Student: The target is a bacterial putative Fe-Mo cluster-binding NifX family protein: MKIAVTYDRGNVFQHFGQTTQFKIYEVEDQHVISQDVADTNGDGHGALAGFLTRLGVKTLICGGIGAGARNALSEAGIKLYPGVEGNADEAVNSLLSGSLQFDPETQCSHHHEGGEDHDCGHHHHGESCHD

The starting nanobody is: QVQLQESGGGLVQAGGSLRLSCAASGITSRNLLVAWYRQTPGKQRERIAIIKLNGRTDYVDSVKGRFTISRDDAKNTMYLQMNSLIPEDTAVYYCNLVEQPPGDYEEFWGRGTQVTVSS

Backbone model:
């Protein structure tokens, strides 16, 4: 089973559509047996779900994420843990122990209260939240 | 199998209070996210209150200071205390539970209970 994390220098990267790297963890019997960093090659945000599918990824940990990306990941059958911060390796260990702090309703944090949604990455070249 | 059942909805005048309950059965894990959502016809469900895994509560601005989410783990029941109700609070209210077995999570919903606030 493969778990991916949006990745930047050891940490969960906070903007899914802008991620340039994923850290990919191979998991067997709830243990990480290998890990590697994969570059996204700068593909467009809609293509990131396809990228993860081609790698055999079944689970994604990320920070902020927009509705378009959520829908693409859902259609690809990828289980999503959004709203995660901090160290990527620790996030994976917490997921495997059933203790990961995540928020299923995570949205971009830039402007709206009450749950309105901007797709992080659909408006600007790799940038979607006007932070 | 987790099942959730809401109760405590009904008709109330503006300025009044209601307490919603959500009884849960079939829970197999202590690592739970619990939340209340509401929905008006033609709109998407909105999460209005949550208790996170670390015990922290969070609310949307429209209900802060008026609504309080809580849980009683001994009874497997969560609550929403709704004070100072206004007509805009009229909606179907749903309880939501996310259970985290190792390596996965599952989301469960109640059937909903109607709250109607008259002016």
């Amino acid at each position: 089973m493969k778990i991916a994390v949006t990745y930047d220098r050891g940490n969960v990267f906070q903007h899914f559509g802008q991620t340039t790297q994923f850290k990919i963890y191979e998991v067997e019997d709830q243990h990480v047996i290998s890990q590697d960093v994969a570059d996204t090659n700068g593909d467009g945000h809609g293509a990131l779900a396809g990228f993860l599918t081609r790698l055999g990824v079944k689970t994604l940990i990320c920070g902020g994420i927009g509705a378009g990306a959520r829908n693409a990941l859902s259609e690809a059958g990828i289980k999503l843990y959004p709203g995660v911060e901090g160290n990527a390796d620790e996030a994976v260990n917490s997921l495997l122990s059933g203790s990961l702090q995540f928020d299923p309703e995570t949205q971009c944090s830039h402007h709206h209260e009450g749950g309105e949604d901007h797709d992080c990455g659909h408006h600007h070249h790799g940038e979607s939240c006007h932070d | 199998q987790v099942q959730l059942q809401e109760s405590g909805g009904g008709l109330v005048q503006a300025g009044g209070s209601l307490r919603l309950s959500c009884a849960a059965s079939g829970i197999t894990s202590r690592n739970l996210l619990v939340a209340w959502y509401r929905q008006t016809p033609g709109k998407q469900r909105e999460r209005i209150a949550i208790i996170k895994l670390n015990g922290r509560t969070d609310y949307v601005d429209s209900v802060k200071g008026r609504f309080t989410i809580s849980r009683d783990d001994a009874k497997n029941t969560m609550y929403l205390q709704m004070n100072s109700l206004i007509p805009e609070d009229t909606a179907v209210y749903y309880c939501n539970l996310v259970e985290q077995p190792p390596g996965d999570y599952e989301e469960f919903w109640g059937r909903g209970t109607q709250v109607t606030v008259s002016s």

Tutor: Every structure and outcome here comes from computational prediction, with nothing measured in an assay.

Student: Numbering sequentially along each chain, what do p.Leu53Asn in CDR2 and p.Asp104Gln and p.Tyr105Trp in CDR3 do?

Tutor: Computed binding goes down sharply. Originally, Leu53 rests against target Ser99 and Gln101, Asp104 forms a salt bridge with target Lys79, and Tyr105 packs against target Lys79, Tyr81 and Phe102. The variant has no reliable placement, so the cause is uncertain. The starting design remains the current lead.

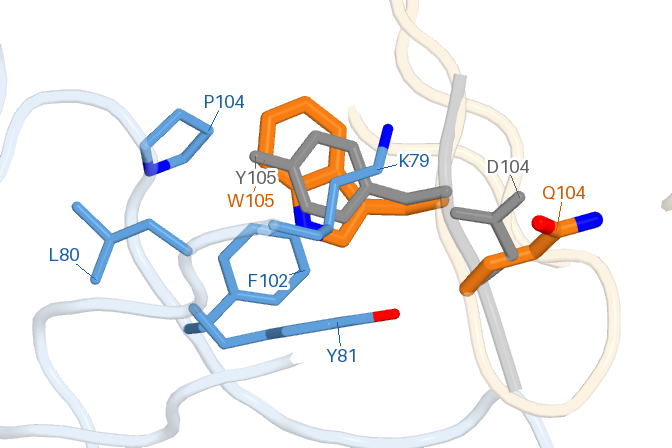
Substitutions p.Tyr105Trp and p.Asp104Gln are overlaid on the earlier pose near target Lys79 and Tyr81, with old side chains gray, new ones orange and target residues blue. Only one of the repeated predictions is pictured each time, with dashes for its possible hydrogen bonds; the text follows the consensus of the predictions, so the two can differ.

Student: What about p.Leu33Tyr in CDR1, with p.Lys52Arg and p.Asp104Tyr?

Tutor: That design comes out behind in the prediction. Tyr33 adds a hydrogen bond to the backbone of target Phe102, and Arg52 pairs with target Asp103. However, the pose shifts and neutral Tyr104 loses the salt bridge to target Lys79, which may outweigh those gains.

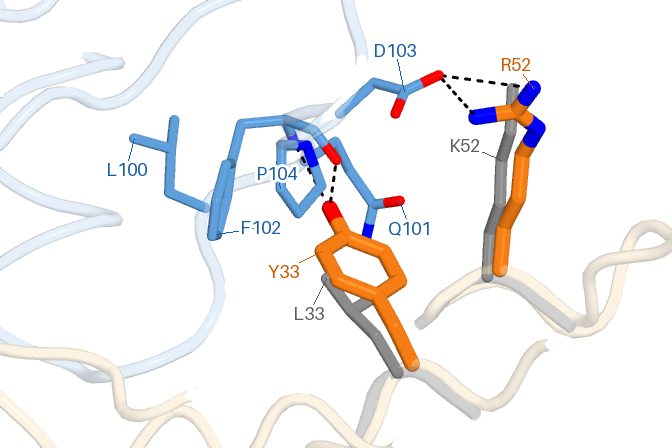
Substitutions p.Leu33Tyr and p.Lys52Arg appear beside target Phe102, Asp103 and Pro104.

Student: And p.Gln100Asp with p.Tyr105Leu, both in CDR3?

Tutor: They are predicted to weaken binding greatly. In the current lead, Gln100 and Tyr105 hydrogen-bond to the target backbone at Leu100 and Leu80, respectively. Shorter replacements may not reach, though the variant's position is too uncertain to tell.

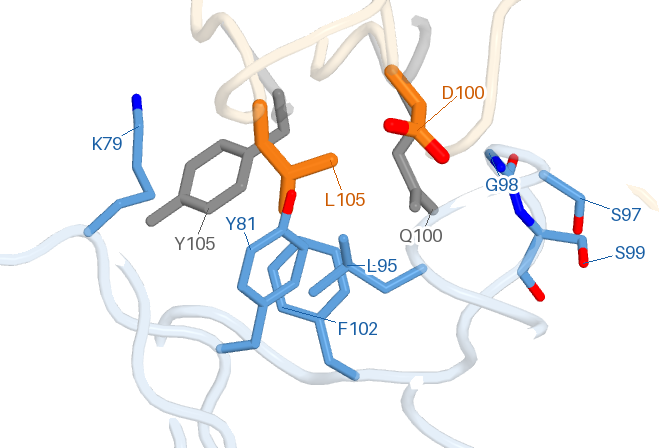
Substitutions p.Tyr105Leu and p.Gln100Asp are overlaid on the earlier pose near target Tyr81, Gly98 and Phe102.

Student: How do p.Gln100His, p.Pro102Thr and p.Gly103Lys fare?

Tutor: The modelled interface deteriorates severely. Before, Gln100 packs against target Gly98 and Phe102, and Gly103 shares a backbone hydrogen bond with target Leu95. Replacing proline and glycine could reshape CDR3, but no dependable pose emerges to show it.

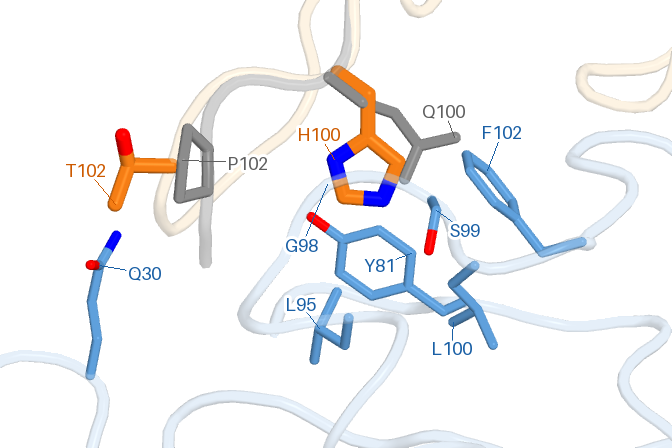
Substitutions p.Gln100His and p.Pro102Thr are shown with target Leu95, Gly98 and Phe102.

Student: What happens with p.Leu53Ile and p.Pro101Leu?

Tutor: Computed binding goes up, and this becomes the current lead. Ile53 touches the target more lightly than leucine does, and the new CDR3 leucine only grazes target Leu95 and Gly98. Binder Gln100 gains packing against target Ser99 and Leu100, so the benefit may be indirect. Neither substitution can take sole credit.

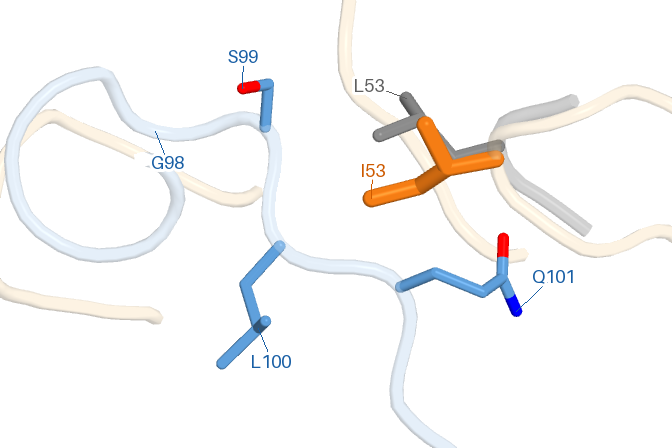
Substitution p.Leu53Ile appears beside target Ser99, Leu100 and Gln101.

Student: Building on that, what of p.Gln100Glu, p.Gly103Arg and p.Tyr105Leu?

Tutor: This design is predicted to bind far more weakly. In a shifted pose, Arg103 gains packing against target Met1, Leu95 and Leu96, but Glu100 loses target Phe102, and Leu105 lacks tyrosine's hydrogen bonds to target Lys79 and Leu80. The added packing apparently cannot compensate.

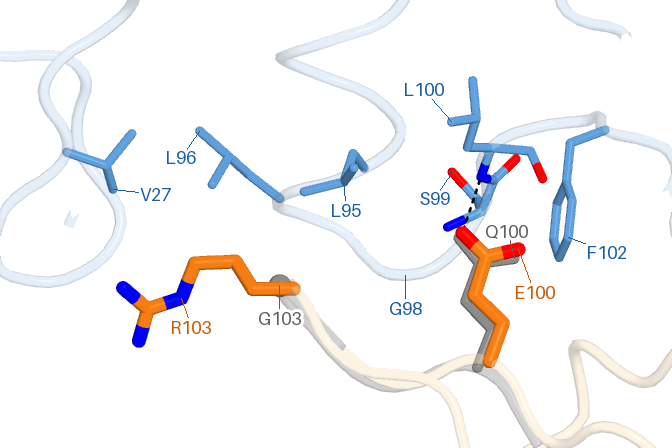
Substitutions p.Gln100Glu and p.Gly103Arg are drawn with target Leu95, Leu96 and Phe102.

Student: What do p.Ile50Pro, p.Ile53Phe and p.Tyr105Asp give?

Tutor: A large drop in computed binding. Both CDR2 isoleucines only brush the target, whereas Tyr105 packs extensively. Aspartate removes that ring, and proline might distort the binder's backbone, but without a trustworthy pose these remain guesses.

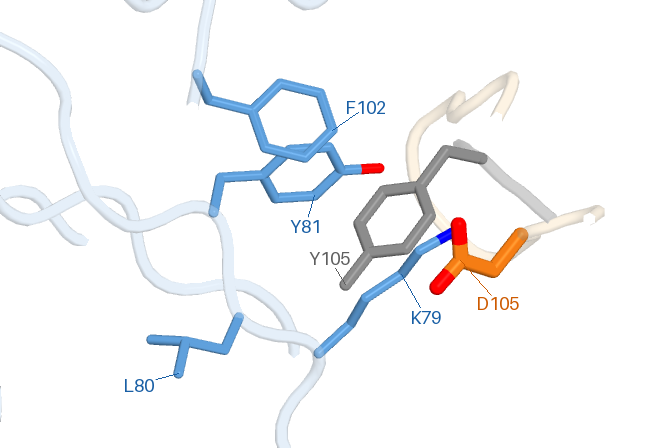
Substitution p.Tyr105Asp is shown with target Lys79, Tyr81 and Phe102.

Student: How about p.Asn31Asp in CDR1 and p.Asp58Tyr in CDR2?

Tutor: The modelled interface deteriorates. Asp31 loses asparagine's hydrogen bond to the backbone of target Gly98, plausibly because a carboxylate cannot donate one. Position 58 makes no lasting contact either way. Elsewhere, binder Leu33 leaves target Phe102 and Pro104, and framework Tyr37 loses its hydrogen bond to target Glu105.

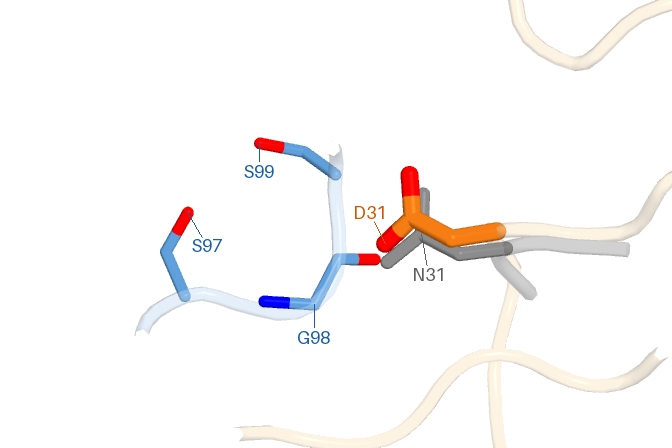
Substitution p.Asn31Asp appears near target Ser97, Gly98 and Ser99.

Student: And p.Leu33Thr, p.Asp58Lys and p.Pro102Tyr?

Tutor: They come out far behind in the prediction. Tyr102 gains packing against target Gln30 and Ser97, and Lys58 just reaches target Asp103. The smaller Thr33 gives up target Phe102 and Pro104, and binder Asn54 loses a backbone hydrogen bond to target Gln101. Losing leucine's hydrophobic contact may contribute.

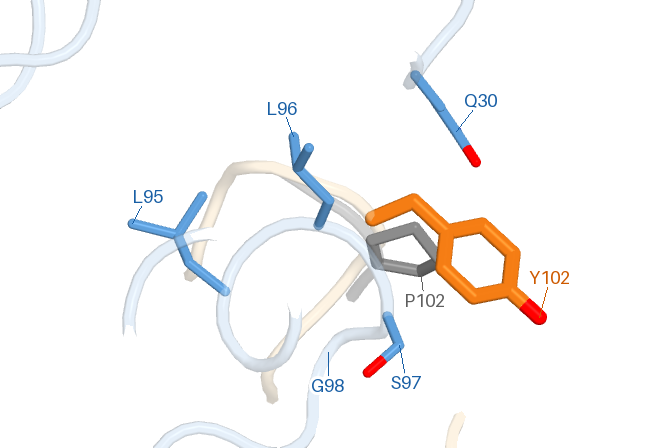
Substitution p.Pro102Tyr is drawn with target Gln30, Leu96 and Ser97.

Student: What follows from p.Asn31Gln and p.Gly103Trp?

Tutor: Computed binding falls steeply. Trp103 keeps the backbone bond to target Leu95 and adds packing against target Met1, Val27 and Leu96. Yet Gln31 loses the hydrogen bond to target Gly98, and the binder's Leu33 packing and Tyr37 hydrogen bond disappear again. Extra bulk may disturb the fit elsewhere.

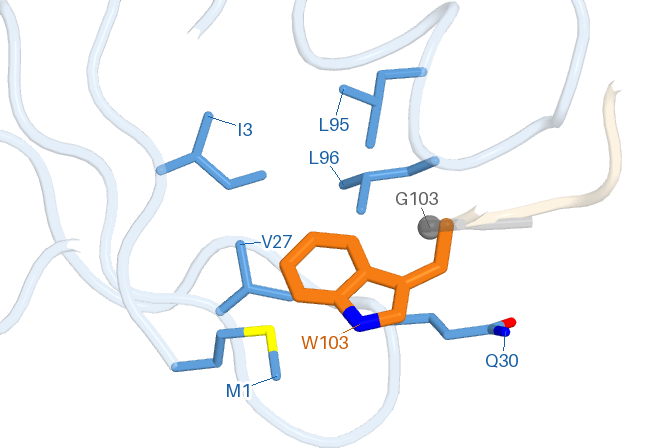
Substitution p.Gly103Trp appears among target Met1, Val27 and Leu96.

Student: What about p.Ile50His with p.Tyr105Leu?

Tutor: The pair is predicted to weaken binding substantially. Position 50 only skims target Asp103 with either residue. Leu105 still packs against target Lys79, Tyr81 and Phe102 but loses the hydrogen bonds to target Lys79 and Leu80, suggesting that hydrophobic contact alone is insufficient here.

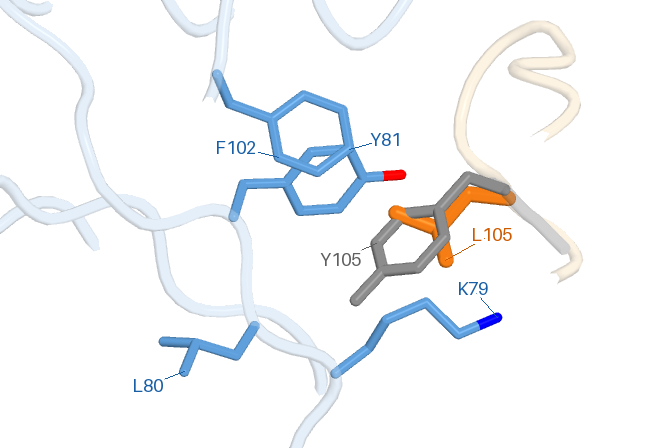
Substitution p.Tyr105Leu is shown beside target Lys79, Leu80, Tyr81 and Phe102.

Student: And p.Asn54Ser with p.Tyr105Pro?

Tutor: Predicted binding is much weaker. Asn54 normally packs against and hydrogen-bonds to target Gln101, while proline at binder position 105 removes both the aromatic ring and the backbone NH. Either substitution could matter, and the variant cannot be placed reliably.

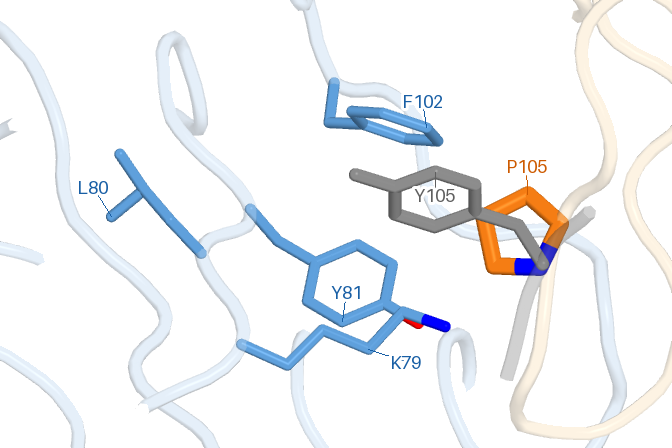
Substitution p.Tyr105Pro appears with target Lys79, Leu80, Tyr81 and Phe102.

Student: How do p.Asn31Met, p.Pro102Phe and p.Asp104Gln compare?

Tutor: They fall well behind the current lead in the prediction. Methionine lacks the amide that Asn31 offers target Gly98, and glutamine lacks the charge that Asp104 offers target Lys79. Both are plausible costs, although no credible pose shows the new contacts.

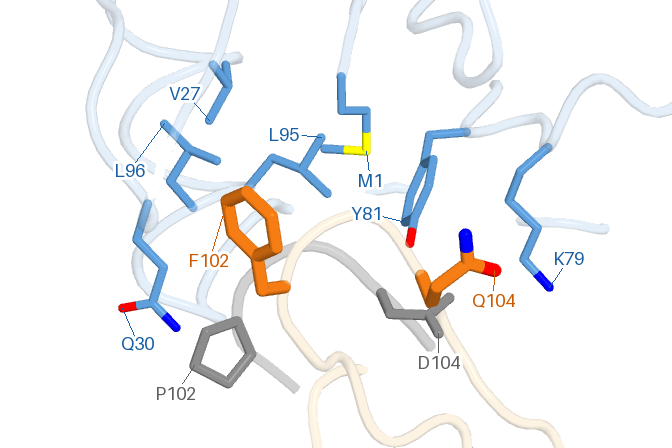
Substitutions p.Pro102Phe and p.Asp104Gln are drawn with target Gln30, Lys79 and Tyr81.

Student: What do p.Val34Thr, p.Lys52Leu and p.Asp58Lys do?

Tutor: The modelled interface improves, making this the current lead. Beforehand, Lys52 forms a salt bridge with target Asp103. Now Lys58 supplies that bridge while Leu52 packs against the same residue. Swapping an acid for a base near this acidic patch probably helps, though no design isolates it. Position 34 in CDR1 makes no persistent target contact, so its role is unexplained.

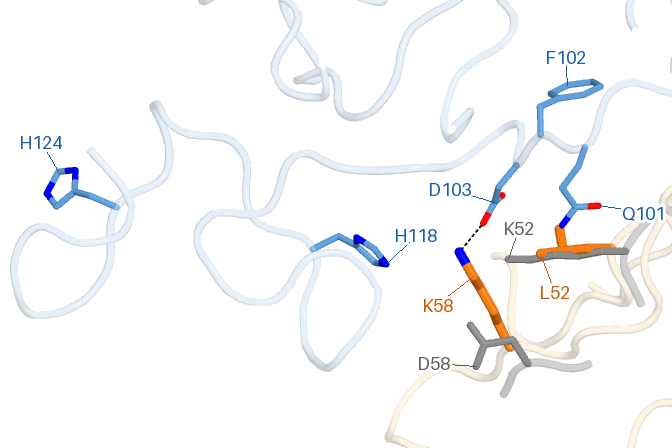
Substitutions p.Lys52Leu and p.Asp58Lys appear near target Gln101, Phe102 and Asp103.

Student: From there, what about p.Gln100Asn and p.Tyr105Glu?

Tutor: Computed binding goes down heavily. Glu105 gains a salt bridge with target Lys79 but loses target Phe102 and Leu80. The shorter Asn100 keeps its hydrogen bond yet stops packing against target Ser99, Leu100 and Phe102. A new charge pair seems a poor trade for that fit.

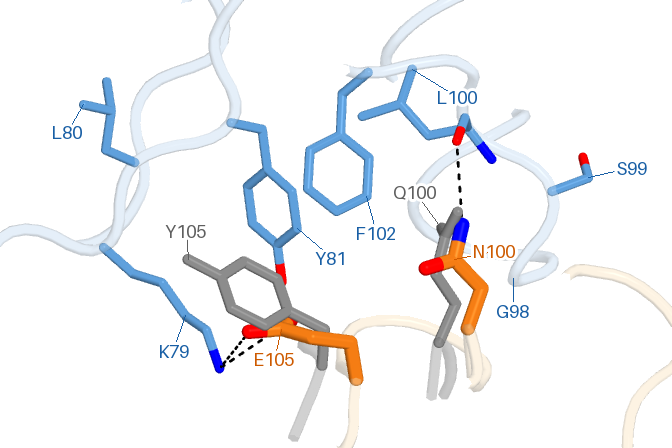
Substitutions p.Gln100Asn and p.Tyr105Glu are shown with target Lys79, Tyr81 and Phe102.

Student: And p.Lys58Ala with p.Gly103Leu?

Tutor: This design is predicted to bind more weakly. Leu103 adds packing against target Met1, Leu95 and Leu96, but Ala58 cannot bridge to target Asp103, and binder Ile53 loses its packing against target Ser99 and Gln101. Those losses may dominate.

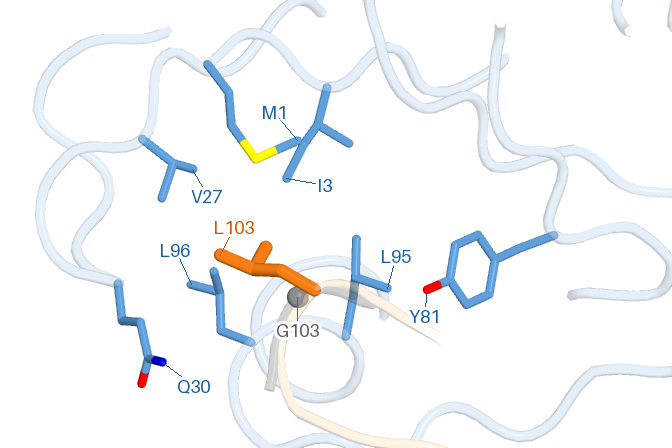
Substitution p.Gly103Leu appears beside target Met1, Leu95 and Leu96.

Student: Which design is best overall?

Tutor: The one carrying p.Val34Thr, p.Lys52Leu, p.Leu53Ile, p.Asp58Lys and p.Pro101Leu, which has a confidently modelled interface and is predicted to bind far more tightly than the start: QVQLQESGGGLVQAGGSLRLSCAASGITSRNLLTAWYRQTPGKQRERIAIILINGRTKYVDSVKGRFTISRDDAKNTMYLQMNSLIPEDTAVYYCNLVEQLPGDYEEFWGRGTQVTVSS

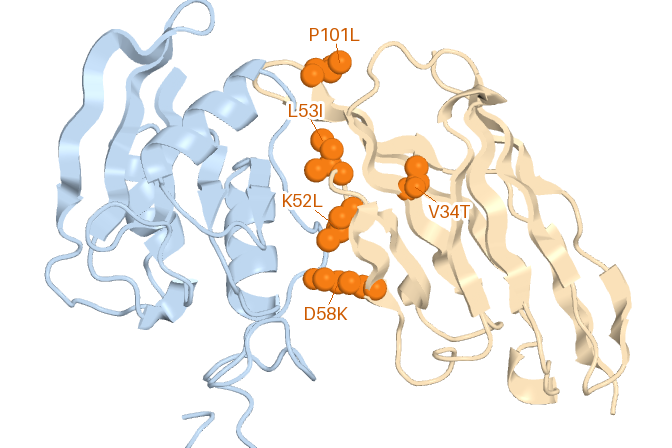
The whole final complex shows the target in pale blue and the binder in pale orange, with side chains that differ from the start as orange spheres.

Student: So what does this target want from a binder?

Tutor: In CDR3, the predictions favor Gln100 reaching the backbone of target Leu100, a small Gly103 against target Leu95, an acidic Asp104 for target Lys79, and Tyr105 combining aromatic packing with hydrogen bonds. In CDR1, they favor Asn31's short amide at target Gly98 and hydrophobic Leu33 against target Phe102 and Pro104.

Binder Ile53 and Asn54 cover target Gln101. Target Asp103 suits positive partners, here framework Arg47 and CDR2 Lys58, with Leu52 packed alongside, while binder Tyr37 hydrogen-bonds to target Glu105.

The predictions disfavor replacing binder Gln100 or Tyr105, neutralizing Asp104, or adding bulk at positions 102 and 103 at the expense of existing contacts. Because the substitutions come in groups, each of these preferences remains an inference.